# Mutations in a minibinder against rice cupincin

The target was the cupin type-1 domain of cupincin from Oryza sativa subsp. japonica.

Target sequence: YHLGEESFRHWTRTRHGRFSVLERFPDEQVVGAAVGGYRVAVLEAAPRAFLQPSHYDADEVFYVKEGEGVIVLLREGRRESFCVREGDAMVIPAGAIVYSANTHSSKWFRVVMLLNPVSTPGHFEEYFPVGGDRPESFFSAFSDDVLQAAFNTRREELE

Starting binder sequence: QEDELIDAMFRLFDYFAEVLEKDPGGRFHPNFVFPGPDEDDEDFEEDLEYVAEQFKEIAERNGNDELLARVEEMADQALELYRELRQ

Co-folded model of the target and the binder:
């Protein structure tokens, strides 16, 4: 089973970074139940860019594909920071608050994420700090498990 | 100086993270990516002001007046440092 760049949706896109999520598998029988509940995502940040704090309703394993950066994790009143570089991996529990910065002056910071949603298999909400007119707020409004499967084409229109 | 702005951005983002920690049941989106302080990006001020306002609104809704004030103060300092860097 092969998935190219055309199988990714850009959930957010700026001149200095983007967050891209692989399309859900259309049939769990093709890839099996254990794999079908996961989502793959790619986060990319330009040199010296900052990514705002956020969290997912999914457990996350990320792998640094390129570059280096600082990951700051806040949970249960504890702040931890990690310097990560190409080849490192990190586990982030669902609901942990995370922000990061690309500390390199000329390299992009790129991470591949494997997301395991905690509420609905294959569905997760990317939490935006406020509702509003941003595309991320629109995705949050359509995160109900039933509606999201039916609305995949309409979510594409928001990008 | 650029180092001072970078330090201010980390402090501001620490406050942002604390606002989220004290916002039970809220929904958050991790996708807003800011330019670095030395990039030629005409949107840096607008983006920083927009995101800071979002986090101040969350702090206000939760009655976290101290956090609201700290976010406002640190965002203003970061913007001032950025404007000086661009002169």

All structures and binding effects were computed rather than measured.

## Step 1: L20Y and G26K

The L20Y/G26K mutant was predicted to bind far more weakly than the starting design, the first reference. Leu20, in the binder's first helix, had rested against target Pro53 and Ile97, while loop residue Gly26 had no stable contact. The mutant could not be placed reliably. Tyrosine may have been too bulky, or the loop may have needed glycine's flexibility.

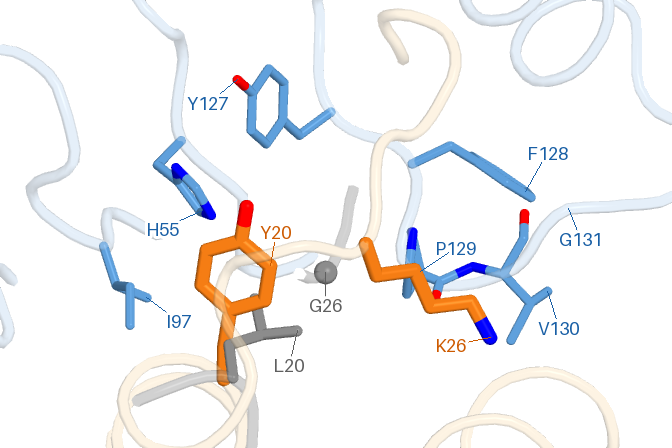
L20Y and G26K overlaid on the reference pose near target His55, Ile97 and Phe128, with old side chains gray, new ones orange and target residues blue. Dashes in these pictures mark polar contacts in a single prediction; the text counts only contacts that most of the models share.

## Step 2: F34W and P37V

The predicted verdict on F34W with P37V was greatly improved binding. Phe34, in the binder's strand, had made a backbone hydrogen bond with target Phe50. Trp34 instead lay against target His16, Gly17, Arg18, Leu43 and Leu51, with a backbone hydrogen bond to His16. Binder Pro37 had only grazed target Arg48, whereas Val37 paired with its backbone and packed on Phe50.

The larger indole probably buried more surface, and valine supplied the backbone NH that proline lacks, though their effects were not separated. The pose shifted, loosening the hold of binder Phe28 and His29. Both mutations entered the reference.

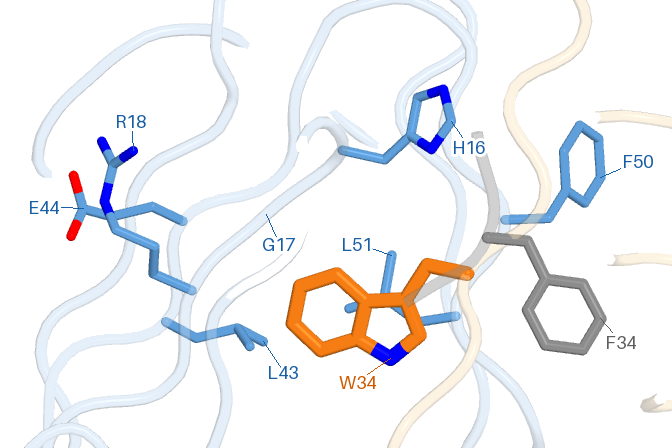
F34W beside target His16, Gly17, Arg18, Leu43 and Leu51.

## Step 3: H29W and W34D

H29W with W34D weakened predicted binding. In a different pose, the binder's loop residue Trp29 packed on target Tyr127, Phe128, Gly131 and Gly132, where histidine had made only glancing contact. Binder Asp34, however, abandoned the tryptophan's site and merely brushed target Arg13. A small, charged side chain was probably a poor substitute against Leu43 and Leu51.

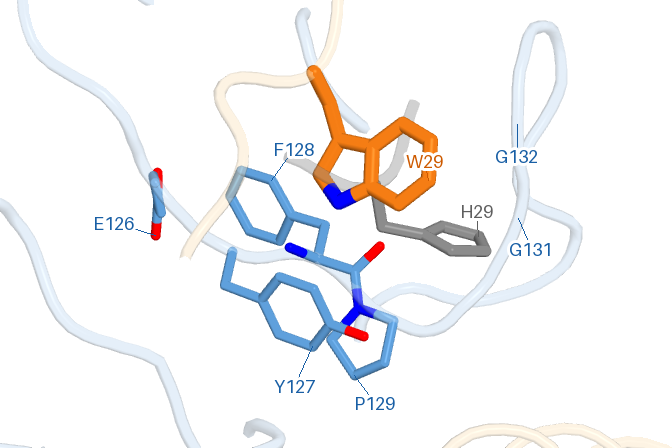
H29W near target Tyr127, Phe128 and Gly131, with the old binder overlaid on the new pose.

## Step 4: F13H and Q54N

The F13H/Q54N mutant showed sharply diminished binding in the model, with no dependable pose. Phe13, in the binder's first helix, had packed on target Phe50, Leu51, Gln52, Pro53 and Tyr99. Gln54, in its second helix, had scarcely reached target Gln52. Placing a smaller, polar ring on that largely hydrophobic patch seemed the likelier cause.

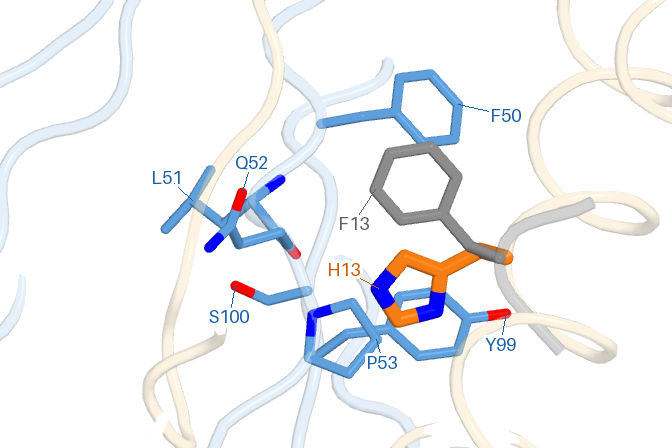
F13H overlaid on the reference pose among target Phe50, Pro53 and Tyr99.

## Step 5: E21D and P35R

For E21D with P35R, the computed verdict was much worse binding. Binder Glu21 had hydrogen-bonded to the backbone of target Glu76 and Gly77. The shorter Asp21 kept the packing on Leu74 and Ile97 but lost those bonds. Binder Pro35 had paired with the backbone of target Phe50, while Arg35, in a different pose, only skimmed Thr12, Thr14 and Pro135. Either loss could have mattered.

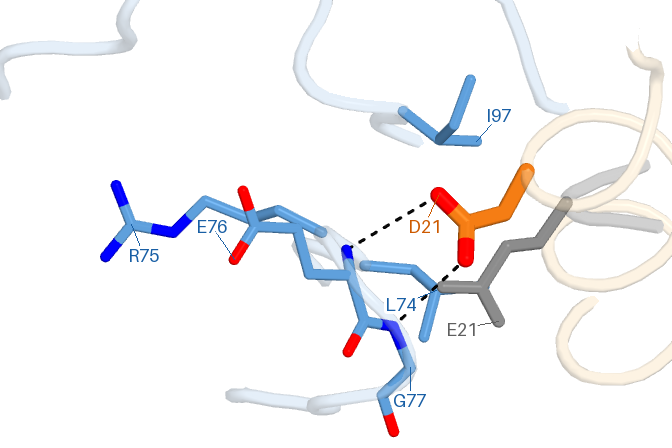
E21D beside target Leu74, Glu76, Gly77 and Ile97.

## Step 6: D14L and R27E

The expected consequence of D14L with R27E was greatly weakened binding, and no reliable pose emerged. Asp14, in the binder's first helix, had formed a salt bridge with target Arg79 and a hydrogen bond to Tyr99, neither possible for a leucine side chain. Binder Arg27 had only brushed target Pro129 to Gly131, although its charge reversal may also have contributed.

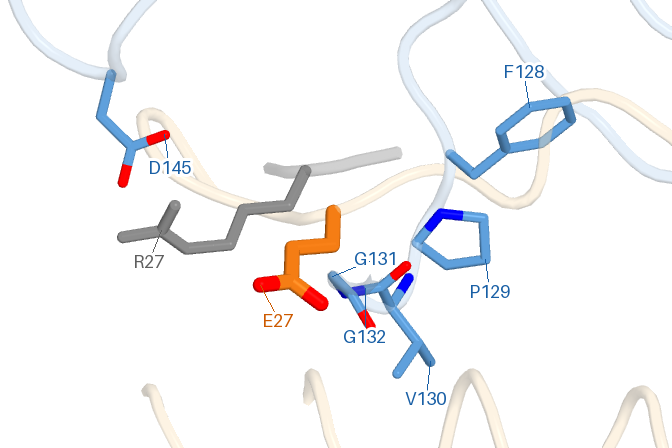
R27E overlaid on the reference pose near target Pro129, Val130 and Gly131.

## Step 7: F16G and L20E

The F16G/L20E mutant was predicted to bind far less well. Binder Phe16 had covered target Pro53, which glycine hardly touched. In a shifted pose, binder Glu20 retained much of leucine's packing, reached target Phe128 and Pro129, and hydrogen-bonded to Ser54 and His55, while binder Asp41 lost its hydrogen bond to target His16. The new bonds may not have repaid the cost of removing an aromatic ring, putting glycine in a helix and partly burying a charge.

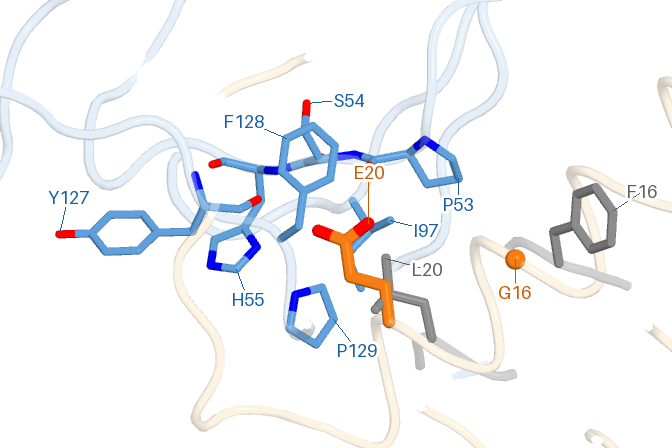
L20E and F16G around target Pro53, Ser54, His55 and Ile97.

## Step 8: F10A and D14L

The model's verdict on F10A with D14L was far poorer binding, without a trustworthy pose. Phe10, in the binder's first helix, had sat among target Phe50, Val70, Tyr99, Ala101 and Thr103, a hydrophobic site that alanine would leave mostly empty. D14L again removed the charge partner of target Arg79. It had now featured in two large losses, though never alone.

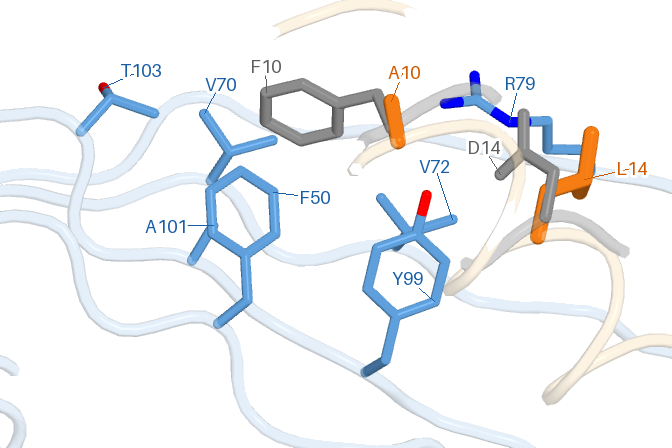
F10A and D14L overlaid on the reference pose near target Phe50, Val70, Arg79 and Tyr99.

## Step 9: L20Y and R61K

L20Y with R61K greatly weakened predicted binding. Binder Tyr20 kept contact with target Pro53, Ser54 and Ile97, added Phe128 and Pro129, and hydrogen-bonded to His55 and the Tyr127 backbone. Neither arginine nor lysine at binder position 61 engaged the target steadily. These contacts did not explain the loss, but the shifted pose and step 1 together suggested that tyrosine fitted less well than leucine.

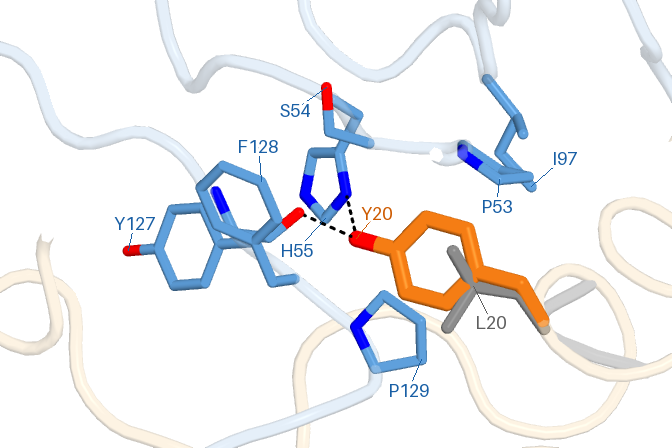
L20Y near target Pro53, His55, Ile97 and Tyr127, with the old binder overlaid on the new pose.

## Step 10: F13D and E18Q

In the F13D/E18Q mutant, modelled binding fell steeply and the pose was uncertain. Binder Glu18 had only grazed target Leu74, so the conservative glutamine was the lesser suspect. Binder Asp13 put a charge where phenylalanine had met target Phe50, Pro53 and Tyr99. As in step 4, that patch appeared to need a large nonpolar side chain.

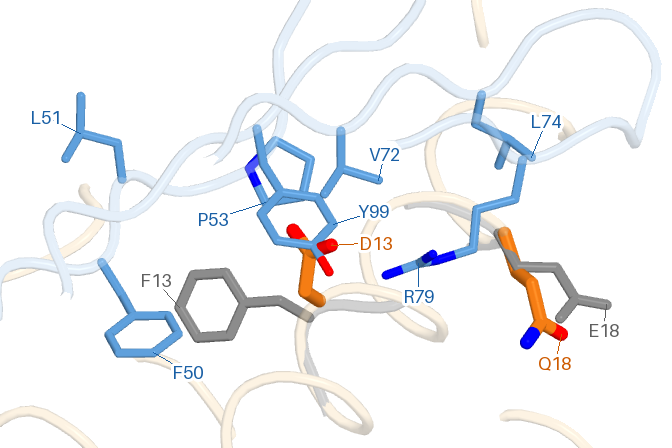
F13D and E18Q overlaid on the reference pose near target Phe50, Pro53, Leu74 and Tyr99.

## Step 11: E2H and G36I

The predicted verdict on E2H with G36I was much worse binding. At the start of the binder's first helix, His2 still touched target Arg48 but exchanged glutamate's salt bridge for a hydrogen bond. Binder Gly36 had made little contact, whereas Ile36 paired with the Arg48 backbone and packed on target Phe50. Binder Val37 had filled that same role in the reference, so the strand may have slipped as the pose shifted. The lost charge pair was another possible cost.

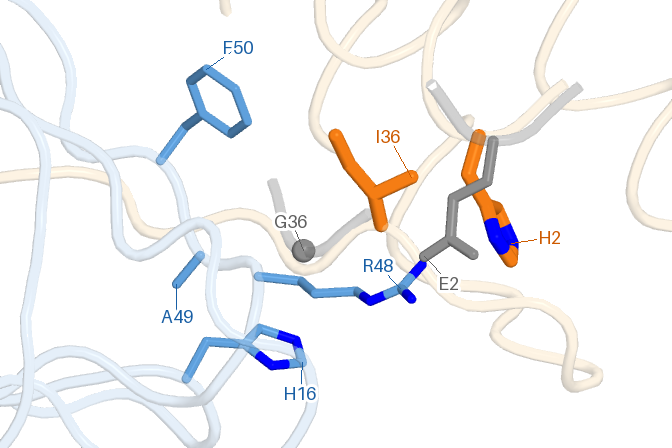
G36I and E2H beside target Arg48, Ala49 and Phe50.

## Step 12: R27Q and I58L

The computed consequence of R27Q with I58L was weaker binding. The binder's loop residue 27 stayed at the fringe of the interface, near target Val130. In its second helix, Leu58 reached target Pro129, where isoleucine had lacked a stable contact. The pose shifted, and the contacts offered no clear explanation.

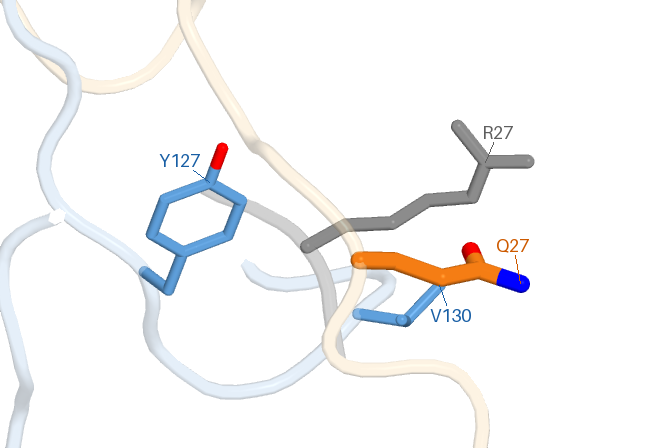
R27Q near target Tyr127 and Val130, with the old binder overlaid on the new pose.

## Step 13: P35I and F55M

The P35I/F55M mutant showed enhanced binding in the model. Binder Ile35 retained proline's backbone pairing with target Phe50, while Met55, in the second helix, largely gave up phenylalanine's packing on target Pro53. As the pose shifted, binder Val33 paired with the backbone of target Gln52, binder Ile6 reached Phe50 and binder Phe32 reached Tyr56, though binder Glu21 left Ile97.

Isoleucine favors strands and may have let this segment lie better along the target, but a contribution from Met55 could not be excluded. Both mutations joined the reference.

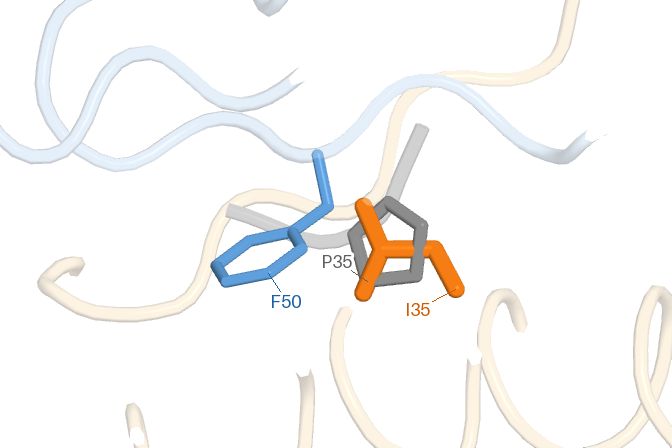
P35I beside target Phe50.

## Step 14: H29K and I35V

For H29K with I35V, the predicted verdict was worse binding. Binder Lys29, like histidine, made only slight contact around target Phe128, and binder Val35 preserved the backbone bond with target Phe50. The pose shifted, however, and binder Trp34 lost contact with target Phe19. That indirect change may have contributed, but it could not be traced to either mutation.

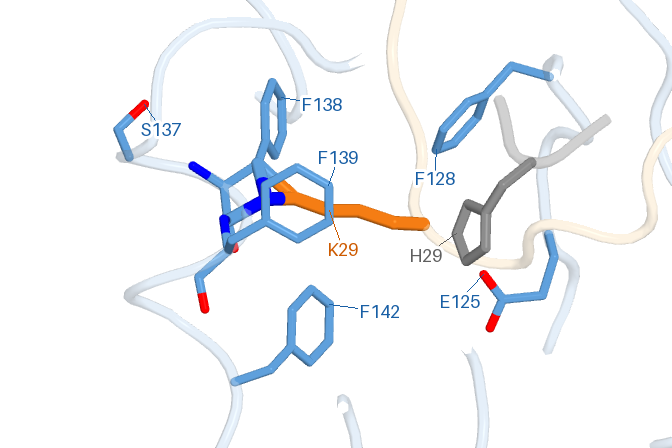
H29K near target Glu125 and Phe128, with the old binder overlaid on the new pose.

## Step 15: W34H and D41E

W34H with D41E was predicted to weaken binding greatly. Binder Trp34 had by now lain against target His16 to Phe19, Leu43, Ala45, Ala49 and Leu51, and hydrogen-bonded to the Glu44 backbone. His34 left most of that pocket for His16, Arg48, Ala49 and a bond to the Pro47 backbone.

In the shifted pose, the binder's longer Glu41 kept neither aspartate's salt bridge with target Arg15 nor its hydrogen bond to His16. Both sites seemed sensitive to side-chain size.

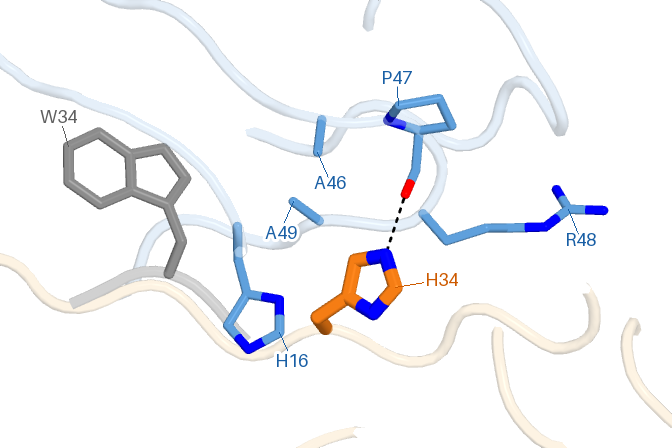
W34H near target His16, Pro47, Arg48 and Ala49, with the old binder overlaid on the new pose.

## Step 16: F10L and V37L

The F10L/V37L mutant had greatly diminished predicted binding. Binder Leu10 still touched target Phe50 and kept the backbone hydrogen bond to Tyr99, but lost the packing on Val70, Tyr99, Ala101 and Thr103. Binder Leu37 preserved valine's contacts and added packing on target Arg48. The pose shifted, and binder Trp34 again lost target Phe19. Together with step 8, this pointed to an underfilled site at position 10.

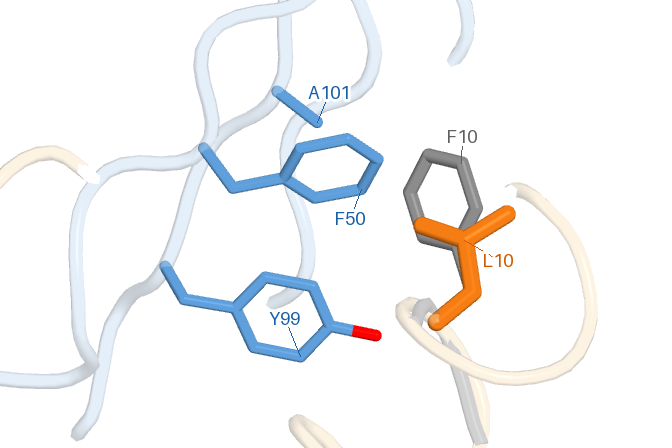
F10L among target Phe50, Tyr99 and Ala101, with the old binder overlaid on the new pose.

## The final design

The best design came from step 13 and carried F34W, P35I, P37V and F55M. It was predicted to bind far better than the starting design, with a confidently modelled interface.

Final binder sequence: QEDELIDAMFRLFDYFAEVLEKDPGGRFHPNFVWIGVDEDDEDFEEDLEYVAEQMKEIAERNGNDELLARVEEMADQALELYRELRQ

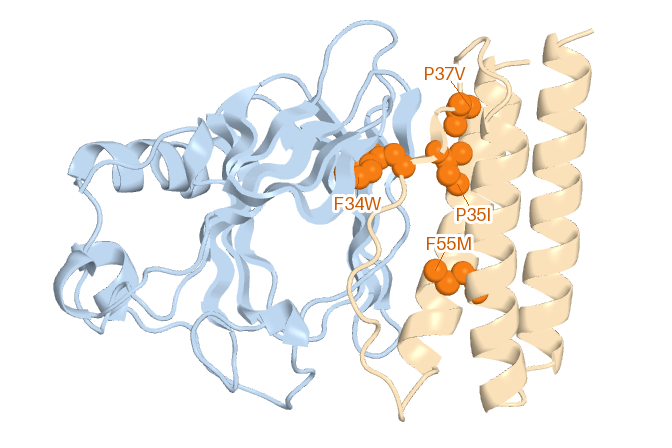
The whole final complex, with the target pale blue, the binder pale orange and side chains that differ from the start as orange spheres.

## What the predictions favored for this target

The predictions favored a helix and a strand that both gripped the target's Phe50 to Pro53 segment. On the binder's helix, they favored phenylalanine at positions 10 and 13, against target Phe50 and Tyr99, with Phe16 and Leu20 covering target Pro53. On and beside the strand, they favored Trp34 in the pocket lined by target Phe19, Leu43 and Leu51. Branched hydrophobic residues at binder positions 33, 35 and 37 paired through their backbones with target Gln52, Phe50 and Arg48.

Acidic binder residues bordered this core: Asp14 met target Arg79, Asp38 met Arg48, Asp41 and Asp43 met Arg15, and Glu21 reached the backbone of Glu76 and Gly77.

Predicted binding fell in designs that shrank the key aromatics or made them polar, put tyrosine or glutamate at position 20, placed arginine at 35 or isoleucine at 36, uncharged Asp14, or altered the length of Glu21 or Asp41. Extra contacts around target Tyr127 to Gly132 did not reliably help. Because mutations always came in pairs, these preferences for individual positions remained inferences.